Target sequence, the transcriptional regulator MntR from the Bacteroidota/Chlorobiota group: MGLSQSVEDYLKAIYVLHTEGDKATTTNIANALDVSSASVTNMLKRLAKMNLLEYESYKGAKLTSAGNKIALEILRHHRLLELYLKEIMGYSWDEVHDEAEKLEHHISEQFEDRIAELLNNPTYDPHGDPIPSKDGVMPRMAHLSISEAEENVRYIIGRVKDQDPELLRYLEKIGVLPGVKIEVTEKAPFNGPVKIRLENDIEQMLGQAVASEVYLIEAEK

Starting binder, a 65-residue minibinder: MSEVQRRHNREVGTGNRDAQVLVALFDYLLKNGHNRDSKDMQGFLVLARAVHRPSYDFMVRELAR

Folding the sequences together gives this model.
Amino acid sequence: MGLSQSVEDYLKAIYVLHTEGDKATTTNIANALDVSSASVTNMLKRLAKMNLLEYESYKGAKLTSAGNKIALEILRHHRLLELYLKEIMGYSWDEVHDEAEKLEHHISEQFEDRIAELLNNPTYDPHGDPIPSKDGVMPRMAHLSISEAEENVRYIIGRVKDQDPELLRYLEKIGVLPGVKIEVTEKAPFNGPVKIRLENDIEQMLGQAVASEVYLIEAEK
Amino acid sequence: MSEVQRRHNREVGTGNRDAQVLVALFDYLLKNGHNRDSKDMQGFLVLARAVHRPSYDFMVRELAR
Repeated sequence: MGLSQSVEDYLKAIYVLHTEGDKATTTNIANALDVSSASVTNMLKRLAKMNLLEYESYKGAKLTSAGNKIALEILRHHRLLELYLKEIMGYSWDEVHDEAEKLEHHISEQFEDRIAELLNNPTYDPHGDPIPSKDGVMPRMAHLSISEAEENVRYIIGRVKDQDPELLRYLEKIGVLPGVKIEVTEKAPFNGPVKIRLENDIEQMLGQAVASEVYLIEAEK
Repeated sequence: MSEVQRRHNREVGTGNRDAQVLVALFDYLLKNGHNRDSKDMQGFLVLARAVHRPSYDFMVRELAR
């Protein structure tokens, strides 16, 4: 279906908000898309009329089955493009999001199929976010943050929430990347900094703002 | 729009969305100093050939200039 880029951006944003445990309120959508609340209100009315979502004033927008399908299709385009840009085109992981945003609305299913084949049908993007299958099935998403991790337990870094390129460059500089083994060795009280140990006994101190953005998969105890 | 994108569009047309994405990526590689011999360019050309042969043919000629 030939839906507008704006429609696709909204449906994707609503879906992503929900997977992060947030309500898709007018405010949250406006912040996610960097648009006015008035614009969001108008678009939500349009999307509801198109039967792509239902709006409830307390809970915000909720995607219908049709809306979910479209959101997952564009999200799959986005995350496959990010991985292709990183692995084949030489982009850094802090550059891929903005470029994928520009391209995701314009590629065909044939284009998508080919990049998926070239990447050996991946399930996770460069930031560790799950890539939806063509059938709309999401791989498991890492939900345990470094700030929530148990001390002296071995983990693997699974996911970094897509956000500020400066944060991603910083994480890369200090070796906090998906796939890297990690242990929290000390947590300062009162939401203080977190001391971590990486591979080769490299130690780092993370503030809570950073520690809450990095998610883990349990490794061997 | 870059000059290589204009030359591509003159030869291939502007109606194919995949071709527009391909030439934008091609322009990116050129602007970052990649040539026919770079692994990044070679990897990209595999995609271009599979997705839109007329754009691929244009790009091969561009790299030979």

The site on MntR is mostly helical. It combines nonpolar and aromatic residues, including Tyr84, Met89, Leu103, Phe111, Ile115 and Leu118, with charged ones such as Arg114. One target loop presents Tyr91, and another runs from His105 to Ser108. The binder meets this surface with its second and third helices.

Every structure and outcome here is computed rather than measured, with binding judged from predicted complexes. Each variant is made from the best design so far, called the parent, and compared with it.

## Variant 1

Is the Tyr28→Gln variant predicted to retain, exceed or fall short of the parent's binding?

Result: It falls short in the prediction. Tyr28, on the binder's second helix, rests against target Tyr91. With glutamine there, the binder cannot be placed reliably on the target. A flexible polar amide is probably a poor substitute for an aromatic ring against another ring.

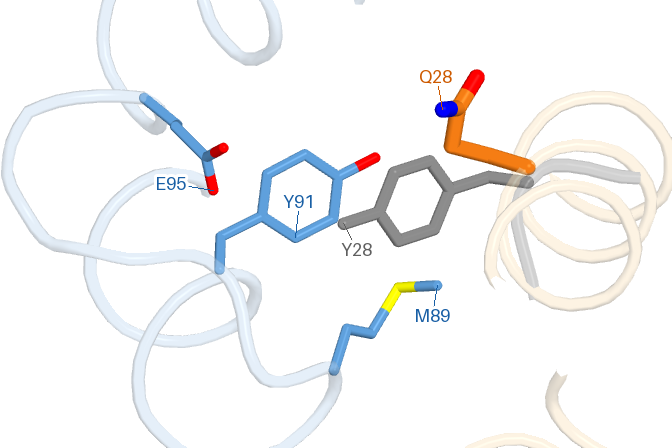
Tyr28→Gln with target Met89, Tyr91 and Glu95, showing the old side chain in gray, the new one in orange and the target residues in blue. These views use one predicted model apiece and draw its polar contacts as dashes; the text follows the consensus of the predictions, so the two can differ.

## Variant 2

Which is expected to bind more tightly, the Arg17→Ser + Tyr28→Glu variant or the parent?

Result: The parent, by a wide predicted margin. On the second helix, Arg17 lies against target His106 and Tyr28 against target Tyr91. The variant yields no dependable complex. Serine may be too short to reach the histidine, and glutamate puts a charge where a ring was, but the two effects cannot be separated.

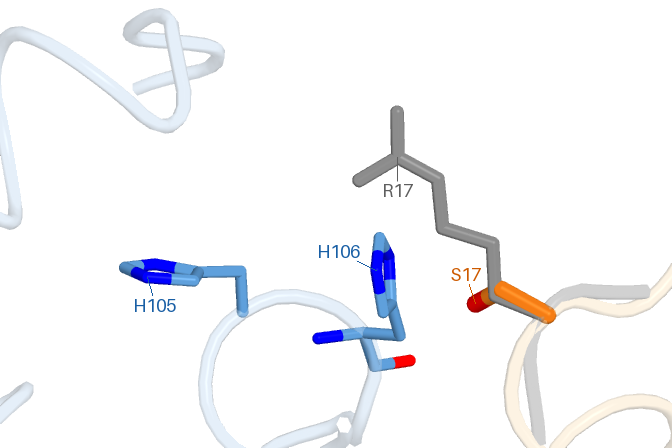
Arg17→Ser, laid onto the parent's pose, with target His105 and His106.

## Variant 3

Is predicted binding diminished in the Tyr28→Phe + Leu47→Tyr variant?

Result: Yes, greatly. Leu47, on the binder's third helix, nestles among target Tyr84, Phe111, Arg114, Ile115 and Leu118. The variant's position on the target is uncertain. Phenylalanine preserves the ring that faces target Tyr91, so crowding by the larger, more polar tyrosine at 47 seems the likelier cause, though neither edit is tested alone.

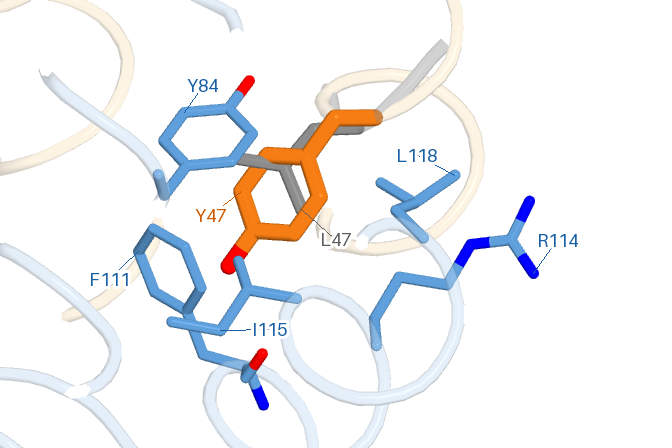
Leu47→Tyr, laid onto the parent's pose, among target Tyr84, Phe111, Arg114, Ile115 and Leu118.

## Variant 4

Val51→Ser: keep or toss, going by predicted binding?

Result: Toss; computed binding worsens sharply. Val51, on the third helix, sits against target Phe111 and Arg114, and with serine no reliable binding mode emerges. Valine's methyl groups suit an aromatic ring and the hydrocarbon stem of an arginine. A small hydroxyl side chain presumably leaves that surface poorly covered.

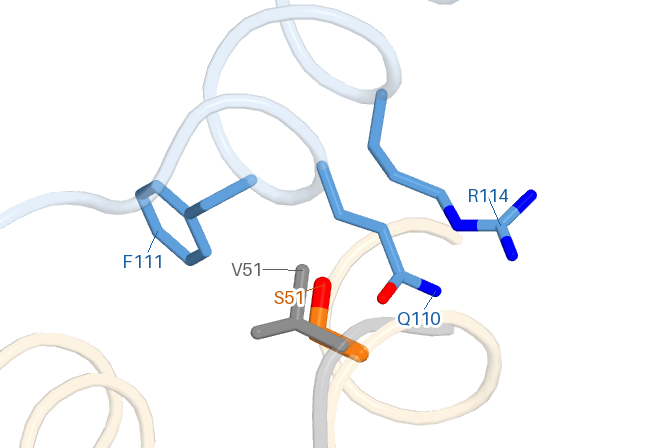
Val51→Ser with target Gln110, Phe111 and Arg114.

## Variant 5

What is the net effect on modelled binding when the parent takes the Leu47→Val edit?

Result: A large net loss. Binder Leu47 spans the patch from target Tyr84 to Leu118, whereas the valine variant has no trustworthy placement. Valine is still hydrophobic, but it is shorter and branches next to the backbone. This suggests that the position needs reach and shape as well as nonpolar character.

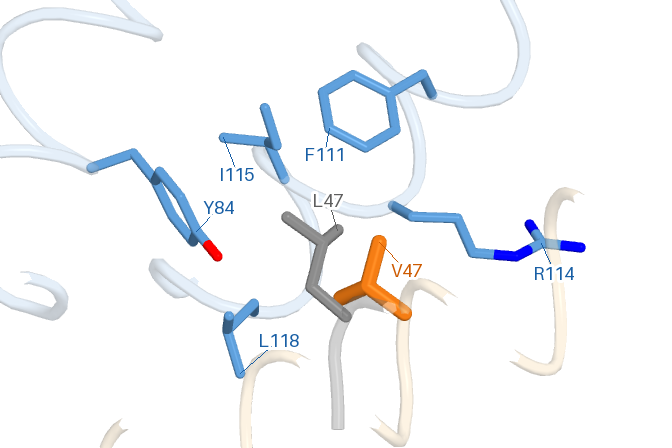
Leu47→Val among target Tyr84, Phe111, Arg114, Ile115 and Leu118.

## Variant 6

Does the Leu29→Glu variant retain, exceed or fall short of the parent's predicted binding?

Result: It falls far short. Leu29, on the second helix, touches target Met89, as do binder Leu25 and Phe44. With glutamate, the complex cannot be modelled with confidence. A carboxylate is costly to remove from water, and this oily cluster probably offers nothing to repay that cost.

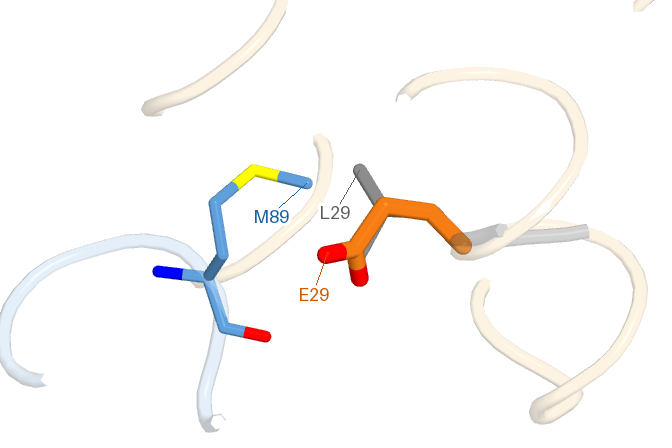
Leu29→Glu, laid onto the parent's pose, with target Met89.

## Variant 7

Between the Leu47→Ile + Ala50→Thr variant and the parent, which is predicted to bind more tightly?

Result: The parent. Its Leu47 fills the patch around target Phe111 and Ile115, while Ala50, a turn along the third helix, meets target Arg114. The variant gives no reliable set of contacts. Both new residues branch next to the backbone, which may spoil the fit or strain the helix, but neither can be blamed individually.

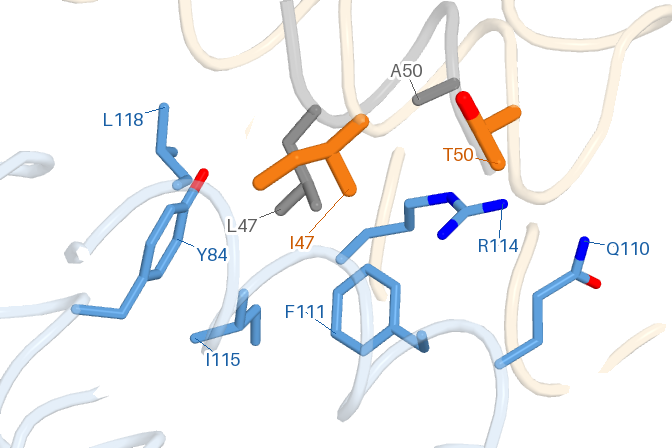
Leu47→Ile + Ala50→Thr with target Tyr84, Gln110, Phe111, Arg114, Ile115 and Leu118.

## Variant 8

Is computed binding diminished in the Ala24→Tyr variant?

Result: No; it is predicted to be greatly enhanced. Ala24, on the second helix, has no consistent contact with the target. Tyr24 lies against target Glu99 and Leu103 and forms a hydrogen bond to Glu99. Tyrosine appears to suit this mixed surface, offering a ring to the leucine and a hydroxyl to the acid. The edit is carried forward, and this variant becomes the parent.

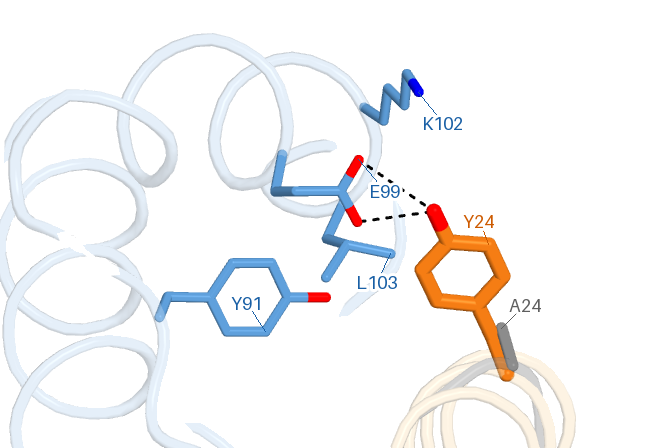
Ala24→Tyr with target Tyr91, Glu99, Lys102 and Leu103.

## Variant 9

Leu25→Phe + Gly43→Phe: keep or toss, in terms of expected binding?

Result: Toss; predicted binding is much worse. In the parent, Leu25 on the second helix contacts target Met89, and Gly43 on the third only grazes target Tyr84 and Ile88. Phe25 now reaches target Tyr84, Leu85, Met89, Leu103 and Phe111, and Phe43 leans on Ile88. Meanwhile, binder Val21 loses its contact with target His106. One or both rings may wedge the binder out of position, so added contacts need not mean a better fit.

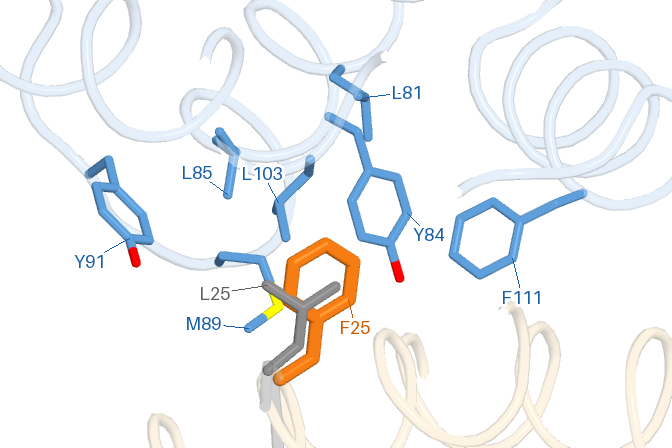
Leu25→Phe with target Leu81, Tyr84, Leu85, Met89, Tyr91, Leu103 and Phe111.

## Variant 10

What net effect does Gly43→Val have on the parent's predicted binding?

Result: A large net loss. Where glycine skims target Tyr84 and Ile88, valine presses against Ile88, and binder Tyr28 gains a contact with target Met89. These contacts do not explain the loss. Both variants that enlarge position 43 fare badly, so the third helix may need to approach the target closely here.

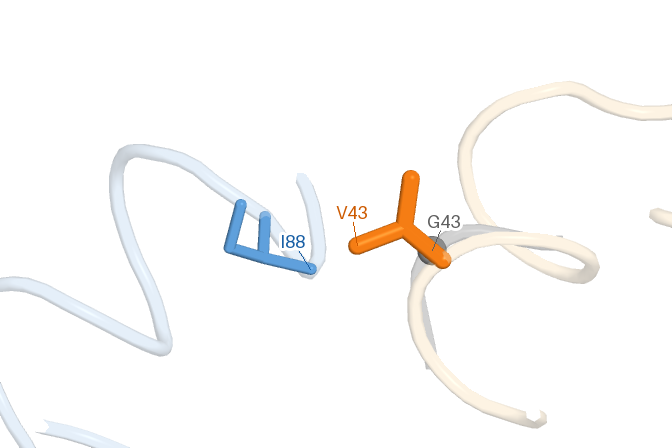
Gly43→Val with target Ile88.

## Variant 11

Is the Asp18→Thr + Val21→Arg variant expected to match, exceed or fall short of the parent's binding?

Result: It falls far short in the prediction. On the second helix, Asp18 hydrogen-bonds to the backbone and side chain of target Ser108, and Val21 is tucked among target Leu103, His106, Ile107 and Phe111. The variant finds no convincing orientation. A long, charged arginine seems ill suited to that largely nonpolar niche, though losing the aspartate could also contribute.

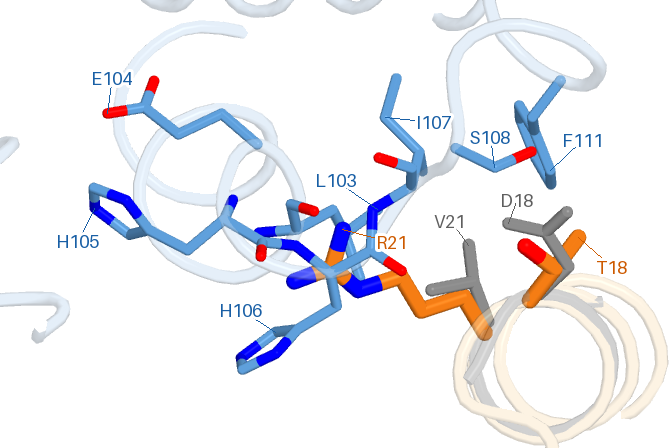
Asp18→Thr + Val21→Arg, laid onto the parent's pose, with target Leu103 through Ser108 and Phe111.

## Variant 12

Which is modelled to bind more tightly, the parent that now carries Tyr24 or its Leu29→Glu variant?

Result: The parent, by a large computed margin. As in variant 6, replacing the leucine that touches target Met89 leaves the binder without a dependable placement. The contacts added by Tyr24 apparently cannot make up for a charge at this nonpolar spot.

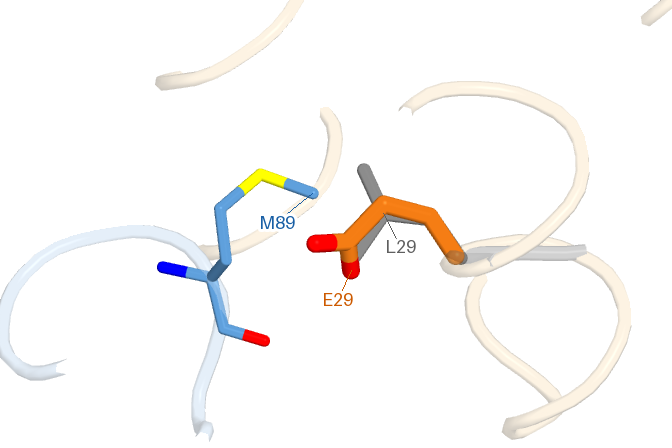
Leu29→Glu, laid onto the pose of the Tyr24 parent, with target Met89.

## Variant 13

Is predicted binding diminished when Tyr28→Gln is made in the current parent?

Result: Yes, greatly. Binder Tyr28 rests on target Tyr91, whereas Gln28 only brushes target Tyr91 and Glu99. Unlike variant 1, this complex can still be modelled, perhaps because Tyr24 helps hold the orientation. Both results point to the value of a ring at position 28.

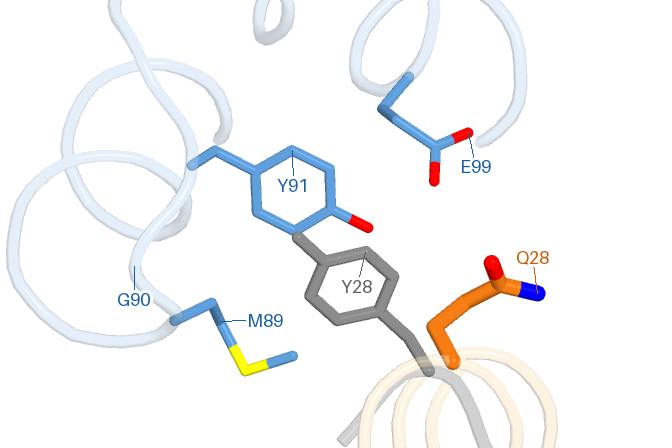
Tyr28→Gln with target Met89, Gly90, Tyr91 and Glu99.

## Variant 14

Asp18→Tyr: keep or toss, judging by modelled binding?

Result: Toss; predicted binding drops steeply. Binder Asp18 hydrogen-bonds to target Ser108 and sits against both Ser108 and Phe111. With tyrosine, no reliable complex is found. A ring might seem a good partner for Phe111, but it probably cannot reproduce the compact carboxylate's hold on the loop.

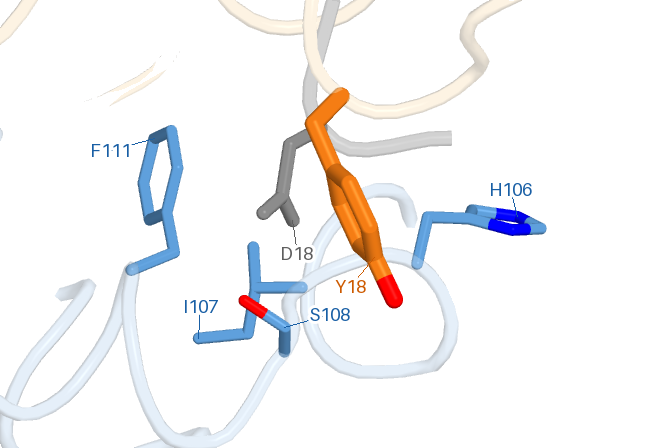
Asp18→Tyr with target His106, Ile107, Ser108 and Phe111.

## Variant 15

What is the net effect on computed binding of Asp18→Thr alone?

Result: A large net loss. Thr18 still touches target Phe111 and hydrogen-bonds to the target backbone at His106 and Ser108. It lacks aspartate's bond to the Ser108 side chain and its packing against that residue, and the added backbone bond seems not to compensate. This edit alone is therefore enough for a large loss, while the uncertain placement of variant 11 suggests that Arg21 does further harm.

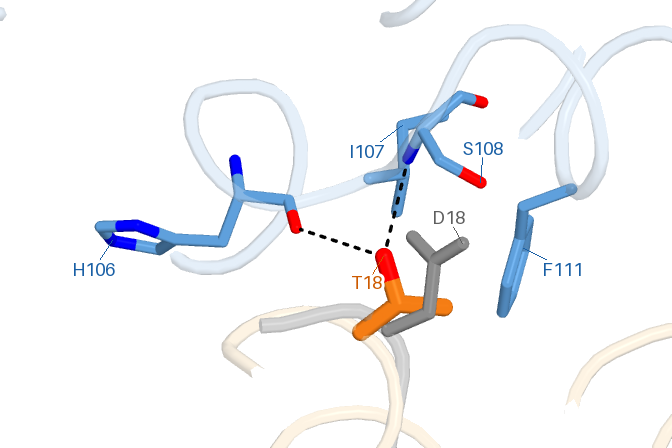
Asp18→Thr with target His106, Ile107, Ser108 and Phe111.

## Variant 16

Does the Asn32→Arg + Asp40→Ile variant retain, exceed or fall short of the parent's predicted binding?

Result: It exceeds it. Position 32, on the second helix, makes no lasting target contact as either residue. On the third helix, Asp40 only grazes target Ile88, Met89 and Gly90, whereas Ile40 settles against Met89. Elsewhere, binder Arg17 gains a hydrogen bond to the backbone of target His105. Trading a charge for a nonpolar group beside the methionine is a plausible reason for the gain, but neither edit is isolated. Both are carried forward.

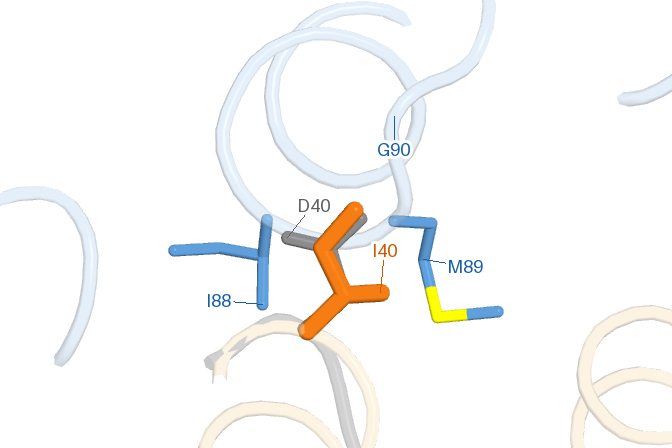
Asp40→Ile with target Ile88, Met89 and Gly90.

## The best design

Variant 16 is the best overall. It carries Ala24→Tyr + Asn32→Arg + Asp40→Ile, its interface is modelled with confidence, and its predicted binding is far better than that of the start.

Its sequence: MSEVQRRHNREVGTGNRDAQVLVYLFDYLLKRGHNRDSKIMQGFLVLARAVHRPSYDFMVRELAR

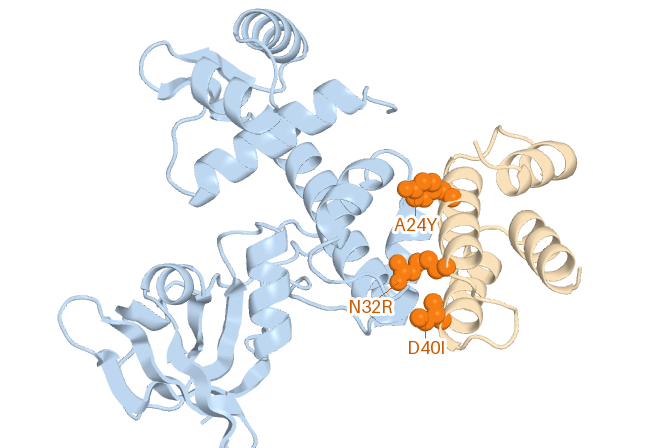
The whole final complex, with the target in pale blue, the binder in pale orange and the side chains that differ from the start as orange spheres.

## What this target wants from a binder

The predictions favor closely fitted nonpolar side chains on two neighboring patches. Around target Phe111 these are binder Val21, Leu22, Leu47 and Val51, with Ala50 against target Arg114. Leucine at 47 fares better than the shorter valine, and variants containing isoleucine or tyrosine there also lose ground. Around target Met89, the favored design has Leu25, Leu29, Phe44 and Ile40, although the evidence for Ile40 comes only in combination with Arg32.

Beside these patches, the predictions favor specific partners: Tyr24 to bridge target Glu99 and Leu103, the ring of Tyr28 against target Tyr91, and Asp18 to hydrogen-bond with both the backbone and side chain of target Ser108. Binder Arg17 adds hydrogen bonds to the same loop at His105 and His106.

The predictions argue against a negative charge at binder position 29, a small polar residue at 51, glutamine at 28, and threonine or tyrosine at 18. They also favor leaving Gly43 small, since extra bulk there comes with weaker computed binding even when it adds contacts.